# Reworking a nanobody's grip on a winged helix-turn-helix domain

## The two sequences

The target is a winged helix-turn-helix domain-containing protein from Xanthomonadaceae, a fold best known for binding DNA. The binder is a nanobody, numbered straight along the chain shown.

Target: MPRKHQTEKLLTALRQRPMTAAEIWRELSIARASARVYDLRAAGYDIRSQEITVRNQDGEPCRVARYSLGSAQQSLIPSHPGRGVITQ

Starting binder: QVQLQESGGGLVQPGGSLRLSCTASESISSLNVMGWYRQISGKERELVARILISISFIDYSDSVKGRFTITRDNTKNTVYLQMNSLKRGDTAVYYCNAGLTRGRTNIFIWGQGTQVTVSS

Co-folded model of the target and the binder:
């Protein structure tokens, strides 16, 4: 139940824009973004992680991970080494 | 290894219907995902519909919503794609796809493909 809802919310949100784990927690109430990202990747969604620089509230640069949904590769080929192979 | 057997493709007139079947060699309850992709001539393979098995979430491409329906029958290890209101633009090779996890590896398996031709 909560896992299904969280997965649906995350997929819907990533279709609109990239999100950091902090944004996912704050806006979607998903405490473990990486676990939901793993579930989506296991289902064949091309969820990409991109390191970006943001400013913290002290104005200092911080490097944080941001998740995004790839469009062209989600339907064909896994995006990460060591994941499944295509047969046929 | 899990193998997928597709059937049900063919030639149909615009506005017609077809039902594709894909049977897995193992229980589909143990899979992460099962679904259908297609390759329109000259284009890359694209998602049509998929079921995320553990949560029963169904994801349709916008181009087929309202016309195609994916269903499953766990007792037959089979997933169906009911295709209604077919258009010439639906002409493609349709592929069954399944995903599973073995150990720490996600494995994605494809069927052989079945041709659907929409032509008058």
């Amino acid at each position: 139940m909560p896992r299904k809802h969280q997965t649906e919310k995350l997929l819907t949100a990533l279709r609109q824009r990239p999100m950091t784990a902090a944004e996912i927690w704050r806006e979607l109430s998903i405490a473990r973004a990486s676990a939901r990202v793993y579930d989506l990747r296991a289902a064949g969604y091309d969820i990409r992680s991109q390191e970006i620089t943001v400013r913290n509230q002290d104005g200092e640069p911080c490097r944080v991970a941001r998740y995004s949904l790839g469009s062209a590769q989600q339907s064909l080929i896994p995006s990460h080494p060591g994941r499944g192979v295509i047969t046929q | 290894q899990v193998q997928l057997q597709e059937s049900g493709g063919g030639l149909v007139q615009p506005g017609g219907s077809l039902r594709l079947s894909c049977t897995a060699s193992e229980s589909i309850s143990s899979l992460n995902v099962m679904g259908w992709y297609r390759q329109i001539s000259g284009k890359e393979r694209e998602l049509v519909a998929r079921i995320l098995i553990s949560i029963s979430f169904i994801d349709y491409s916008d181009s087929v919503k309202g016309r195609f329906t994916i269903t499953r029958d766990n007792t037959k290890n089979t997933v169906y794609l009911q295709m209604n209101s077919l258009k010439r633009g639906d002409t493609a090779v349709y592929y069954c796809n399944a995903g599973l996890t073995r150990g720490r590896t996600n494995i994605f398996i494809w069927g052989q493909g079945t041709q659907v031709t929409v032509s008058s």

The structures here are computer models, and each verdict on binding comes from a score computed for the predicted interface, not from a measurement.

## The site

The nanobody's three variable loops (CDRs) face a patch of mixed chemistry. One target helix offers Lys4, Thr7, Glu8, Leu11 and Arg15, so charged side chains sit among apolar ones. Nearby, Ala42 and Ala43 end another helix, and Gly44 and Tyr45 follow in a loop.

Each variant below is compared with the running best, and replaces it only if its predicted binding is better.

## p.Ile55Gly/p.Ile109Thr

Relative to the starting design, is the p.Ile55Gly/p.Ile109Thr variant a tighter or a looser binder of the target?

Looser, by a wide margin, is the prediction. In CDR2, the binder's Ile55 lies against target Lys4 and Thr7, and its backbone hydrogen-bonds to Lys4. Ile109, in CDR3, has no steady contact. The variant gives no reliable placement on the target. Glycine has no side chain to fill Ile55's space, which may explain the loss, though the two changes are not separated. The start remains the running best.

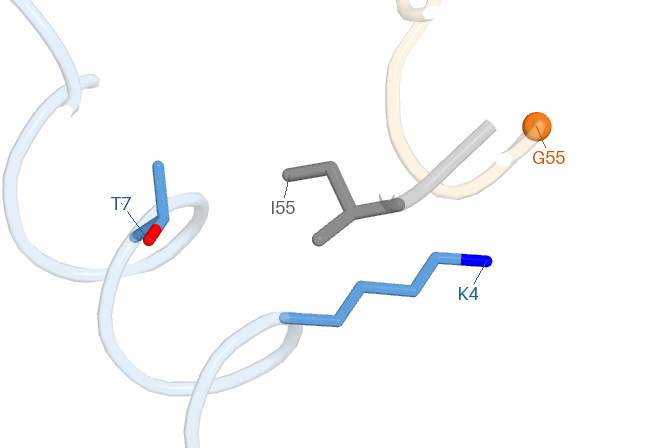
Close-up of p.Ile55Gly laid onto the earlier design's pose, with the old side chain gray, the new one orange and target residues Lys4 and Thr7 blue. Throughout, dashed lines are the polar contacts of just the one model drawn; some don't hold up in repeat predictions, and the text doesn't count them.

## p.Arg50Asn/p.Ser56Gly

Thinking about p.Arg50Asn/p.Ser56Gly in CDR2: is it worth it?

Probably, yes: a large gain in binding is predicted. Arg50's side chain hydrogen-bonds to the backbone of target Ala43 and rests on Tyr45; Asn50 hydrogen-bonds to Tyr45 instead. Ser56 only grazes Lys4, whereas Gly56 hydrogen-bonds to it through its backbone. The binder also settles into a different pose, so the gain cannot be pinned on either change. Both are carried forward in the new running best.

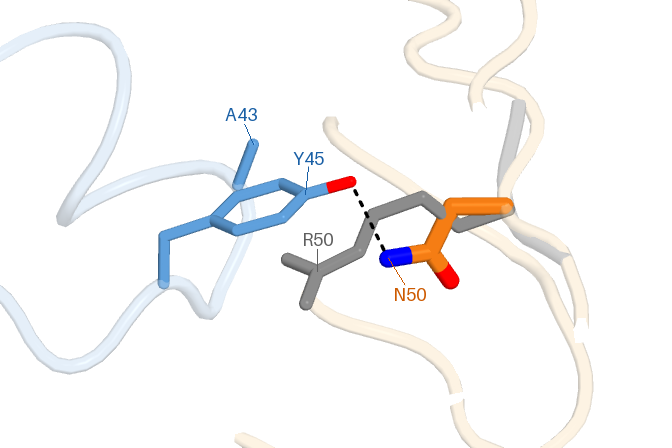
Close-up of p.Arg50Asn, with the old binder laid onto the new pose and target residues Ala43 and Tyr45 drawn.

## p.Ile55Gly/p.Thr101Ile

Does p.Ile55Gly/p.Thr101Ile favour or disfavour binding to the target?

It disfavours binding, and strongly, according to the prediction. In the new pose Ile55 touches target Asp39 as well as Lys4 and Thr7, while Thr101 in CDR3 merely skims Ala42. No dependable complex is modelled for the variant. As before, the missing side chain at 55 is a plausible cause, but Ile101 could contribute. The running best stands.

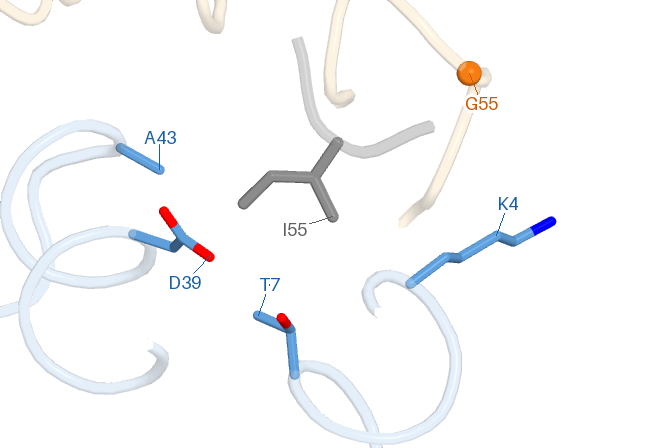
Close-up of p.Ile55Gly laid onto the earlier design's pose, with target residues Lys4, Thr7, Asp39 and Ala43 drawn.

## p.Ile55Asp/p.Asp59Tyr

What is the effect of p.Ile55Asp/p.Asp59Tyr on binding to the target?

Unfavourable: binding is predicted to suffer badly. Both positions are in CDR2. Ile55 makes apolar contact with Lys4, Thr7 and Asp39; Asp59 forms a salt bridge with Arg15, hydrogen-bonds to Tyr45 and touches Leu11. The model cannot place the variant with confidence. Tyrosine has no negative charge with which to keep the salt bridge, a likely part of the problem. Neither change is kept.

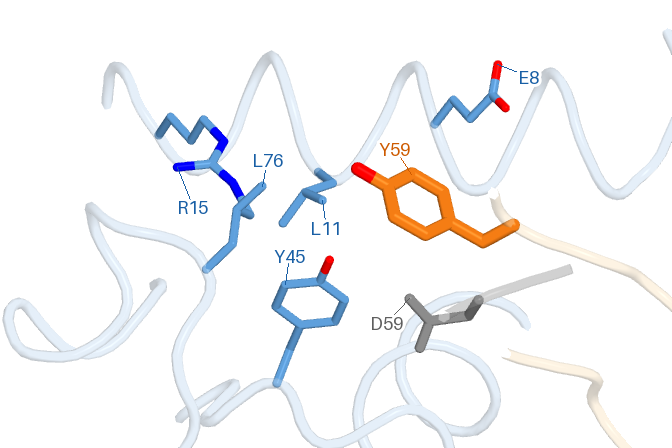
Close-up of p.Asp59Tyr, with target residues Glu8, Leu11, Arg15, Tyr45 and Leu76 drawn.

## p.Val33Ile/p.Leu52Pro

Might p.Val33Ile/p.Leu52Pro wreck binding?

Yes, binding is predicted to worsen greatly. Val33, in CDR1, sits against target Ala43, and Leu52, in CDR2, covers Ala43 and Tyr45. The variant has no trustworthy modelled pose. Proline is smaller than leucine and restricts the backbone, so it is the likelier culprit, but isoleucine's extra bulk beside Ala43 cannot be cleared. The running best is unchanged.

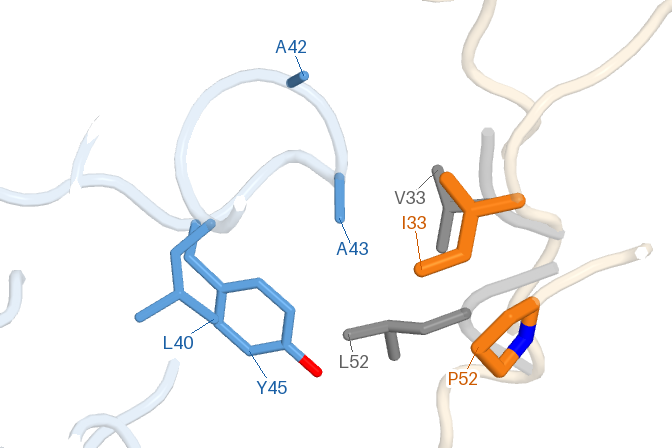
Close-up of p.Val33Ile/p.Leu52Pro laid onto the earlier design's pose, with target residues Leu40, Ala42, Ala43 and Tyr45 drawn.

## p.Leu52Asn/p.Gly56Asp

Is the p.Leu52Asn/p.Gly56Asp variant a tighter or a looser binder than the running best?

Much looser, the prediction says. Leu52 rests on target Ala43 and Tyr45, and Gly56 holds Lys4 through a backbone hydrogen bond. With both CDR2 residues changed, the predicted placement is no longer reliable. Polar asparagine probably suits the apolar surface of Ala43 less well than leucine, though this pair leaves the role of Asp56 open. The design goes back to Leu52 and Gly56.

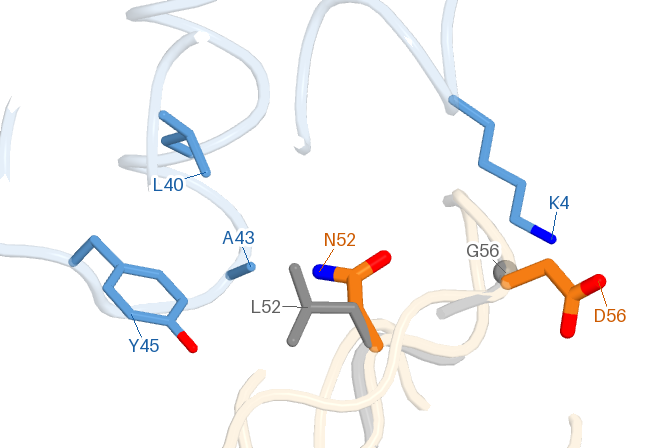
Close-up of p.Leu52Asn/p.Gly56Asp laid onto the earlier design's pose, with target residues Lys4, Leu40, Ala43 and Tyr45 drawn.

## p.Ile55Lys/p.Phe57Glu

Would p.Ile55Lys/p.Phe57Glu be worth making in CDR2?

Probably not; a large fall in binding is predicted. Ile55 touches Lys4, Thr7 and Asp39, and Phe57 spreads over Lys4, Thr7, Glu8 and Leu11. The modelled complex loses its certainty when both become charged. Lys55 would come near target Lys4, and Glu57 near target Glu8, so repulsion between like charges may be to blame. The running best keeps its place.

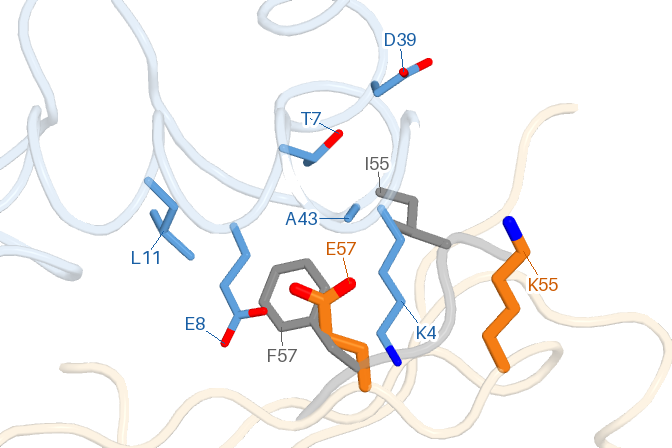
Close-up of p.Ile55Lys/p.Phe57Glu laid onto the earlier design's pose, with target residues Lys4, Thr7, Glu8, Leu11, Asp39 and Ala43 drawn.

## p.Leu52Ile/p.Asp59Met

Does p.Leu52Ile/p.Asp59Met favour binding or disfavour it?

It strongly disfavours binding, by prediction. Leu52 covers Ala43 and Tyr45, and isoleucine would keep that contact apolar. Asp59 pairs with Arg15 and hydrogen-bonds to Tyr45; uncharged methionine can make no salt bridge. That loss is the simpler explanation for a variant with no dependable pose, but the altered shape at 52 may matter too. Neither change is carried forward.

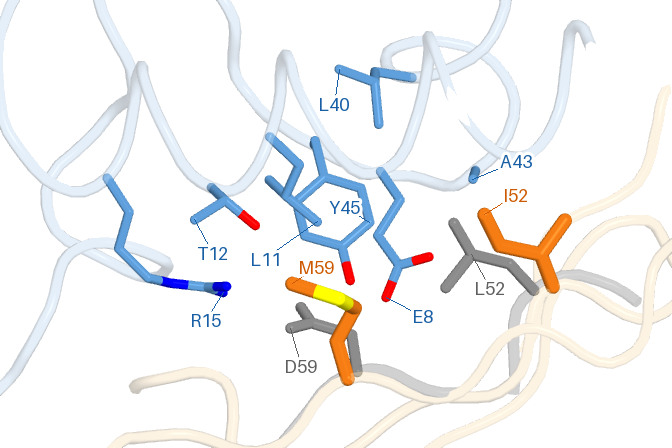
Close-up of p.Leu52Ile/p.Asp59Met laid onto the earlier design's pose, with target residues including Glu8, Leu11, Arg15, Ala43 and Tyr45 drawn.

## p.Leu52Gln/p.Gly56Arg

How does p.Leu52Gln/p.Gly56Arg affect binding to the target?

Unfavourably: a severe loss of binding is predicted. The starting contacts are Leu52 on Ala43 and Tyr45, and the Gly56 backbone hydrogen bond to Lys4. The variant cannot be placed convincingly. Arg56 brings a positive charge towards positively charged Lys4, and Gln52 is polar where leucine was apolar; either could hurt. The running best remains as it was.

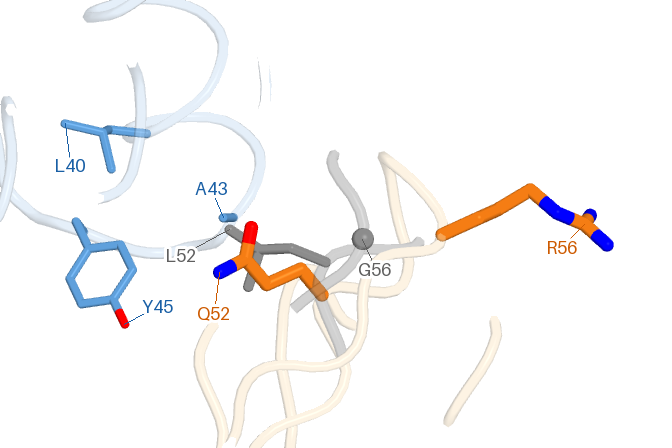
Close-up of p.Leu52Gln/p.Gly56Arg, with target residues Leu40, Ala43 and Tyr45 drawn.

## p.Phe57Glu/p.Asp59Trp

Is p.Phe57Glu/p.Asp59Trp a threat to binding?

Yes, a serious one: binding is predicted to drop sharply. Phe57 lies over Lys4, Thr7, Glu8 and Leu11, while Asp59 bonds with Arg15 and Tyr45. No firm pose emerges for the variant. It puts a negative charge near Glu8 and removes the one facing Arg15, a poor match on both counts, though the shares cannot be divided. Phe57 and Asp59 stay.

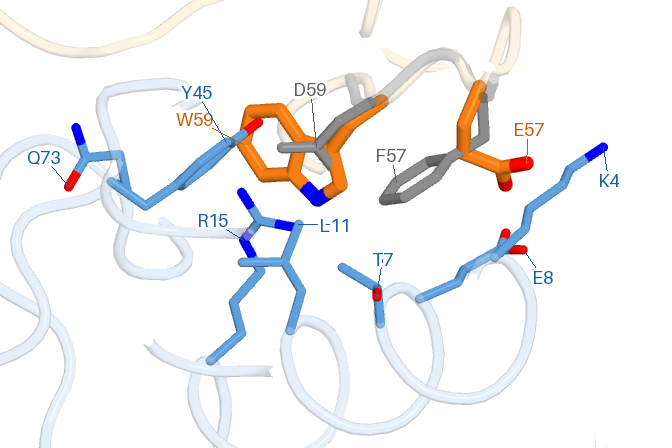
Close-up of p.Phe57Glu/p.Asp59Trp laid onto the earlier design's pose, with target residues including Lys4, Glu8, Leu11, Arg15 and Tyr45 drawn.

## p.Ser54Lys/p.Phe57Leu

Against the running best, is the p.Ser54Lys/p.Phe57Leu variant a tighter or a looser binder?

Tighter, by a plain margin, is the prediction. Position 54, in CDR2, has no steady target contact before or after. Leu57 keeps Phe57's contacts with Lys4, Thr7 and Glu8 but gives up Leu11, and the pose shifts. Fewer contacts at 57 do not account for a gain, so its cause stays open. Both changes enter the new running best.

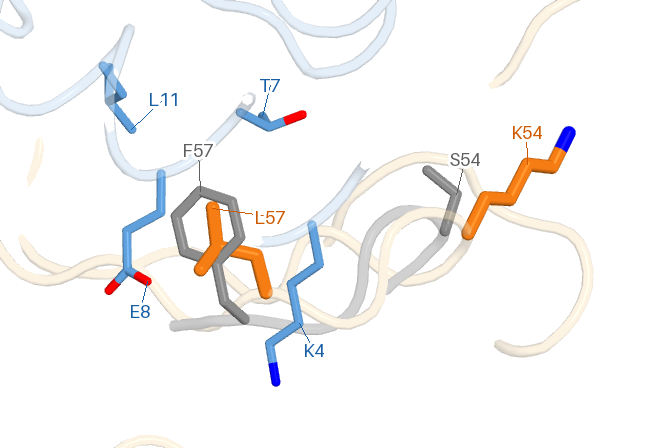
Close-up of p.Ser54Lys/p.Phe57Leu, with target residues Lys4, Thr7, Glu8 and Leu11 drawn.

## p.Asp59Ile/p.Phe108Gln

Is p.Asp59Ile/p.Phe108Gln worth trying?

Probably not; binding is predicted to fall steeply. Asp59 makes the salt bridge with Arg15, and Phe108, in CDR3, lies on target Ala42 and Gly44. The variant's position on the target is unresolved. Isoleucine cannot replace the charge, and glutamine lacks phenylalanine's apolar ring, so either change might be responsible. The running best holds.

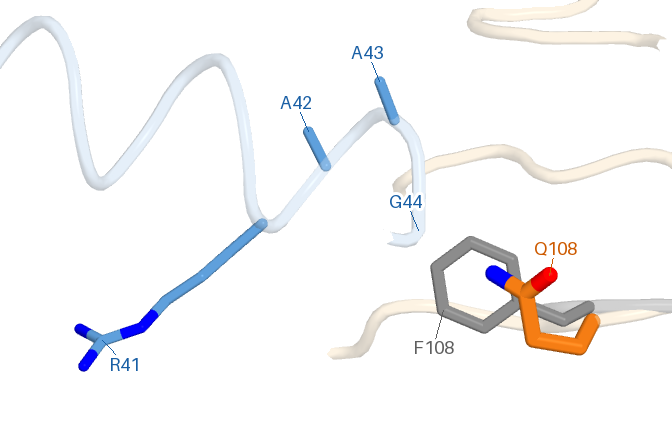
Close-up of p.Phe108Gln laid onto the earlier design's pose, with target residues Arg41, Ala42, Ala43 and Gly44 drawn.

## p.Asn50Arg/p.Leu57Phe

Does p.Asn50Arg/p.Leu57Phe, which restores two starting residues, favour or disfavour binding?

It disfavours binding, to a plain but not drastic degree, in the prediction. Arg50 regains its hydrogen bond to the Ala43 backbone and its contact with Tyr45; Phe57 touches Glu8 and Leu11 but leaves Lys4 and Thr7. As the pose shifts, Phe108 gains contacts, yet Gly56 loses its backbone bond to Lys4. That weaker hold on Lys4 may tip the balance. Asn50 and Leu57 are retained.

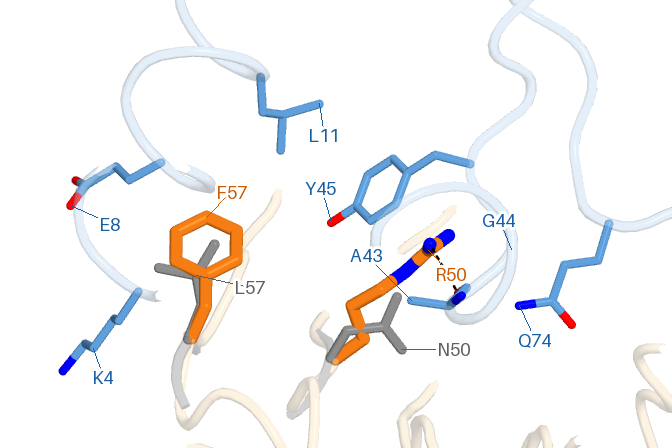
Close-up of p.Asn50Arg/p.Leu57Phe, with the old binder laid onto the new pose and target residues including Lys4, Glu8, Leu11, Ala43 and Tyr45 drawn.

## p.Gly56Asn/p.Leu57Val

What does p.Gly56Asn/p.Leu57Val do to binding?

The effect is unfavourable: binding is predicted to weaken plainly. Asn56 loses the backbone hydrogen bond to Lys4 and stays only at its edge. Val57 still touches Lys4 and Glu8 but no longer Thr7, as might be expected of a smaller side chain. Ile55 moves off Lys4 and Asp39 towards Arg3. The two changes share the result, and neither is kept.

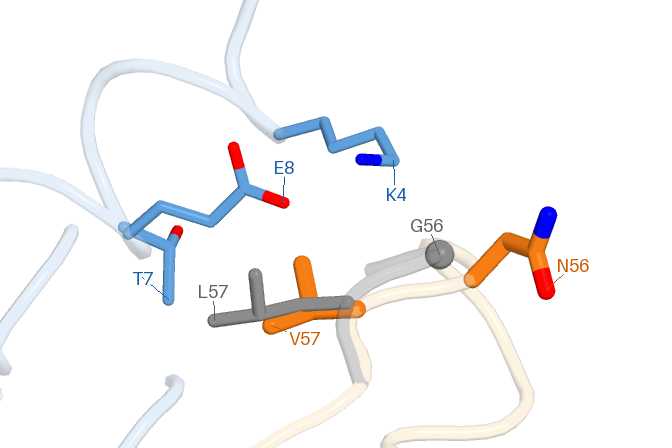
Close-up of p.Gly56Asn/p.Leu57Val, with the old binder laid onto the new pose and target residues Lys4, Thr7 and Glu8 drawn.

## p.Gly56Asp/p.Thr105Ile

Should p.Gly56Asp/p.Thr105Ile cause concern about binding?

No, it seems to leave binding about where it was, by prediction. Asp56 keeps the backbone hydrogen bond to Lys4 that Gly56 makes. In CDR3, Thr105 has no steady contact, and Ile105 only brushes target Gln88. Ile55 trades Asp39 for Arg3 as the pose shifts. The preserved bond to Lys4 fits the level result. With no gain, the running best stays.

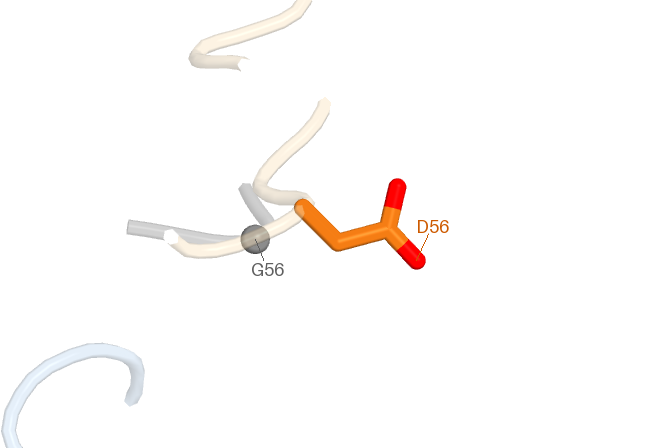
Close-up of p.Gly56Asp, with the old binder laid onto the new pose and no target residue near enough to be drawn.

## p.Asn32Asp/p.Asn50Ser

Is the p.Asn32Asp/p.Asn50Ser variant tighter or looser than the running best?

Looser, and heavily so, is the prediction. In CDR1, Asn32's side chain hydrogen-bonds to the backbone of target Ala42; in CDR2, Asn50 hydrogen-bonds to Tyr45. The variant has no secure modelled pose. Serine is shorter than asparagine and may not reach Tyr45, while Asp32 adds a charge beside Ala42. The pair does not show which matters more, and both asparagines remain.

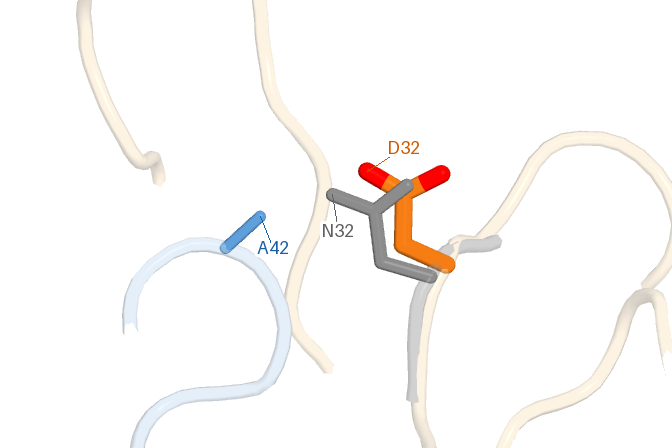
Close-up of p.Asn32Asp laid onto the earlier design's pose, with target residue Ala42 drawn.

## p.Asn50Arg/p.Gly56Ser

Thinking about p.Asn50Arg/p.Gly56Ser, a return to the starting residues at both positions: worth it?

Probably not; binding is predicted to be plainly weaker. Arg50 again bonds to the Ala43 backbone and touches Tyr45, and Ser56 keeps the backbone bond to Lys4. Elsewhere, Leu47 leaves Tyr45, Ile55 leaves Asp39 and Asp59 leaves Leu11. Bulkier Arg50 may force this shift. Asn50 and Gly56 stay in the running best.

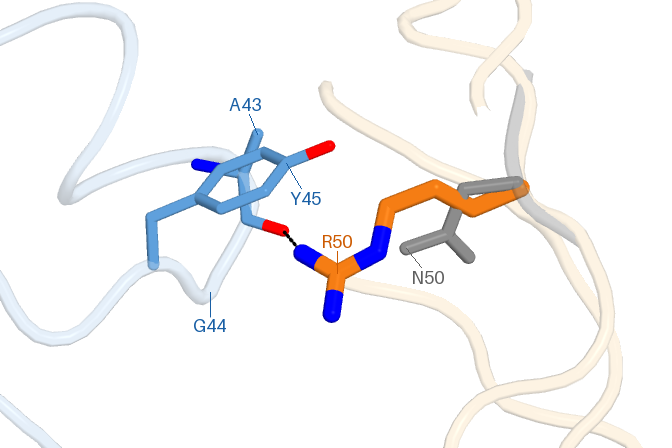
Close-up of p.Asn50Arg, with the old binder laid onto the new pose and target residues Ala43, Gly44 and Tyr45 drawn.

## The overall best

The best design carries p.Arg50Asn/p.Ser54Lys/p.Ser56Gly/p.Phe57Leu, and its predicted binding is far better than the start's.

Final binder: QVQLQESGGGLVQPGGSLRLSCTASESISSLNVMGWYRQISGKERELVANILIKIGLIDYSDSVKGRFTITRDNTKNTVYLQMNSLKRGDTAVYYCNAGLTRGRTNIFIWGQGTQVTVSS

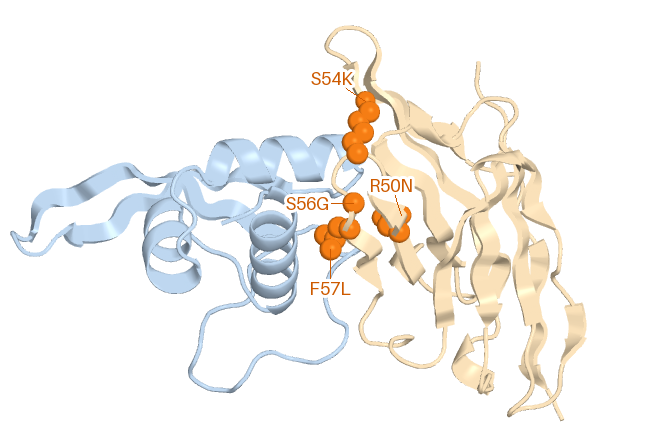
The whole final complex, with the target pale blue, the binder pale orange and the side chains that differ from the start as orange spheres.

## What this target wants from a binder

The predictions favour a CDR2 that matches the target's mixed surface residue by residue. Position 59 wants a negative charge for Arg15: Tyr, Met, Trp and Ile all coincide with large predicted losses, though always beside another change. Position 55 favours an apolar, branched side chain against Lys4, Thr7 and Asp39; Gly, Asp and Lys all fare badly, again in pairs.

At 52, leucine suits Ala43 and Tyr45. Pro, Asn, Gln and even Ile appear only in much weaker variants, so shape may count as well as polarity. At 57, leucine is the best residue seen; valine and phenylalanine accompany plain losses and glutamate large ones, so a medium-sized apolar side chain looks safest.

Position 50 favours asparagine, which bonds to Tyr45; arginine is in the weaker design each time. Position 56 is best kept small, with its backbone free to hold Lys4. Aspartate is tolerated there in one pairing, while arginine is a risk beside Lys4.

Outside CDR2, the evidence is thinner. Asn32 on Ala42, Val33 on Ala43 and Phe108 on Ala42 and Gly44 are each challenged once, always with a partner, so keeping them is the cautious choice. The benefit of Lys54 is unexplained, as it has no steady contact. Above all, avoid removing the charge facing Arg15, placing like charges beside Lys4 or Glu8, and putting polar groups where Ile55 and Leu52 rest.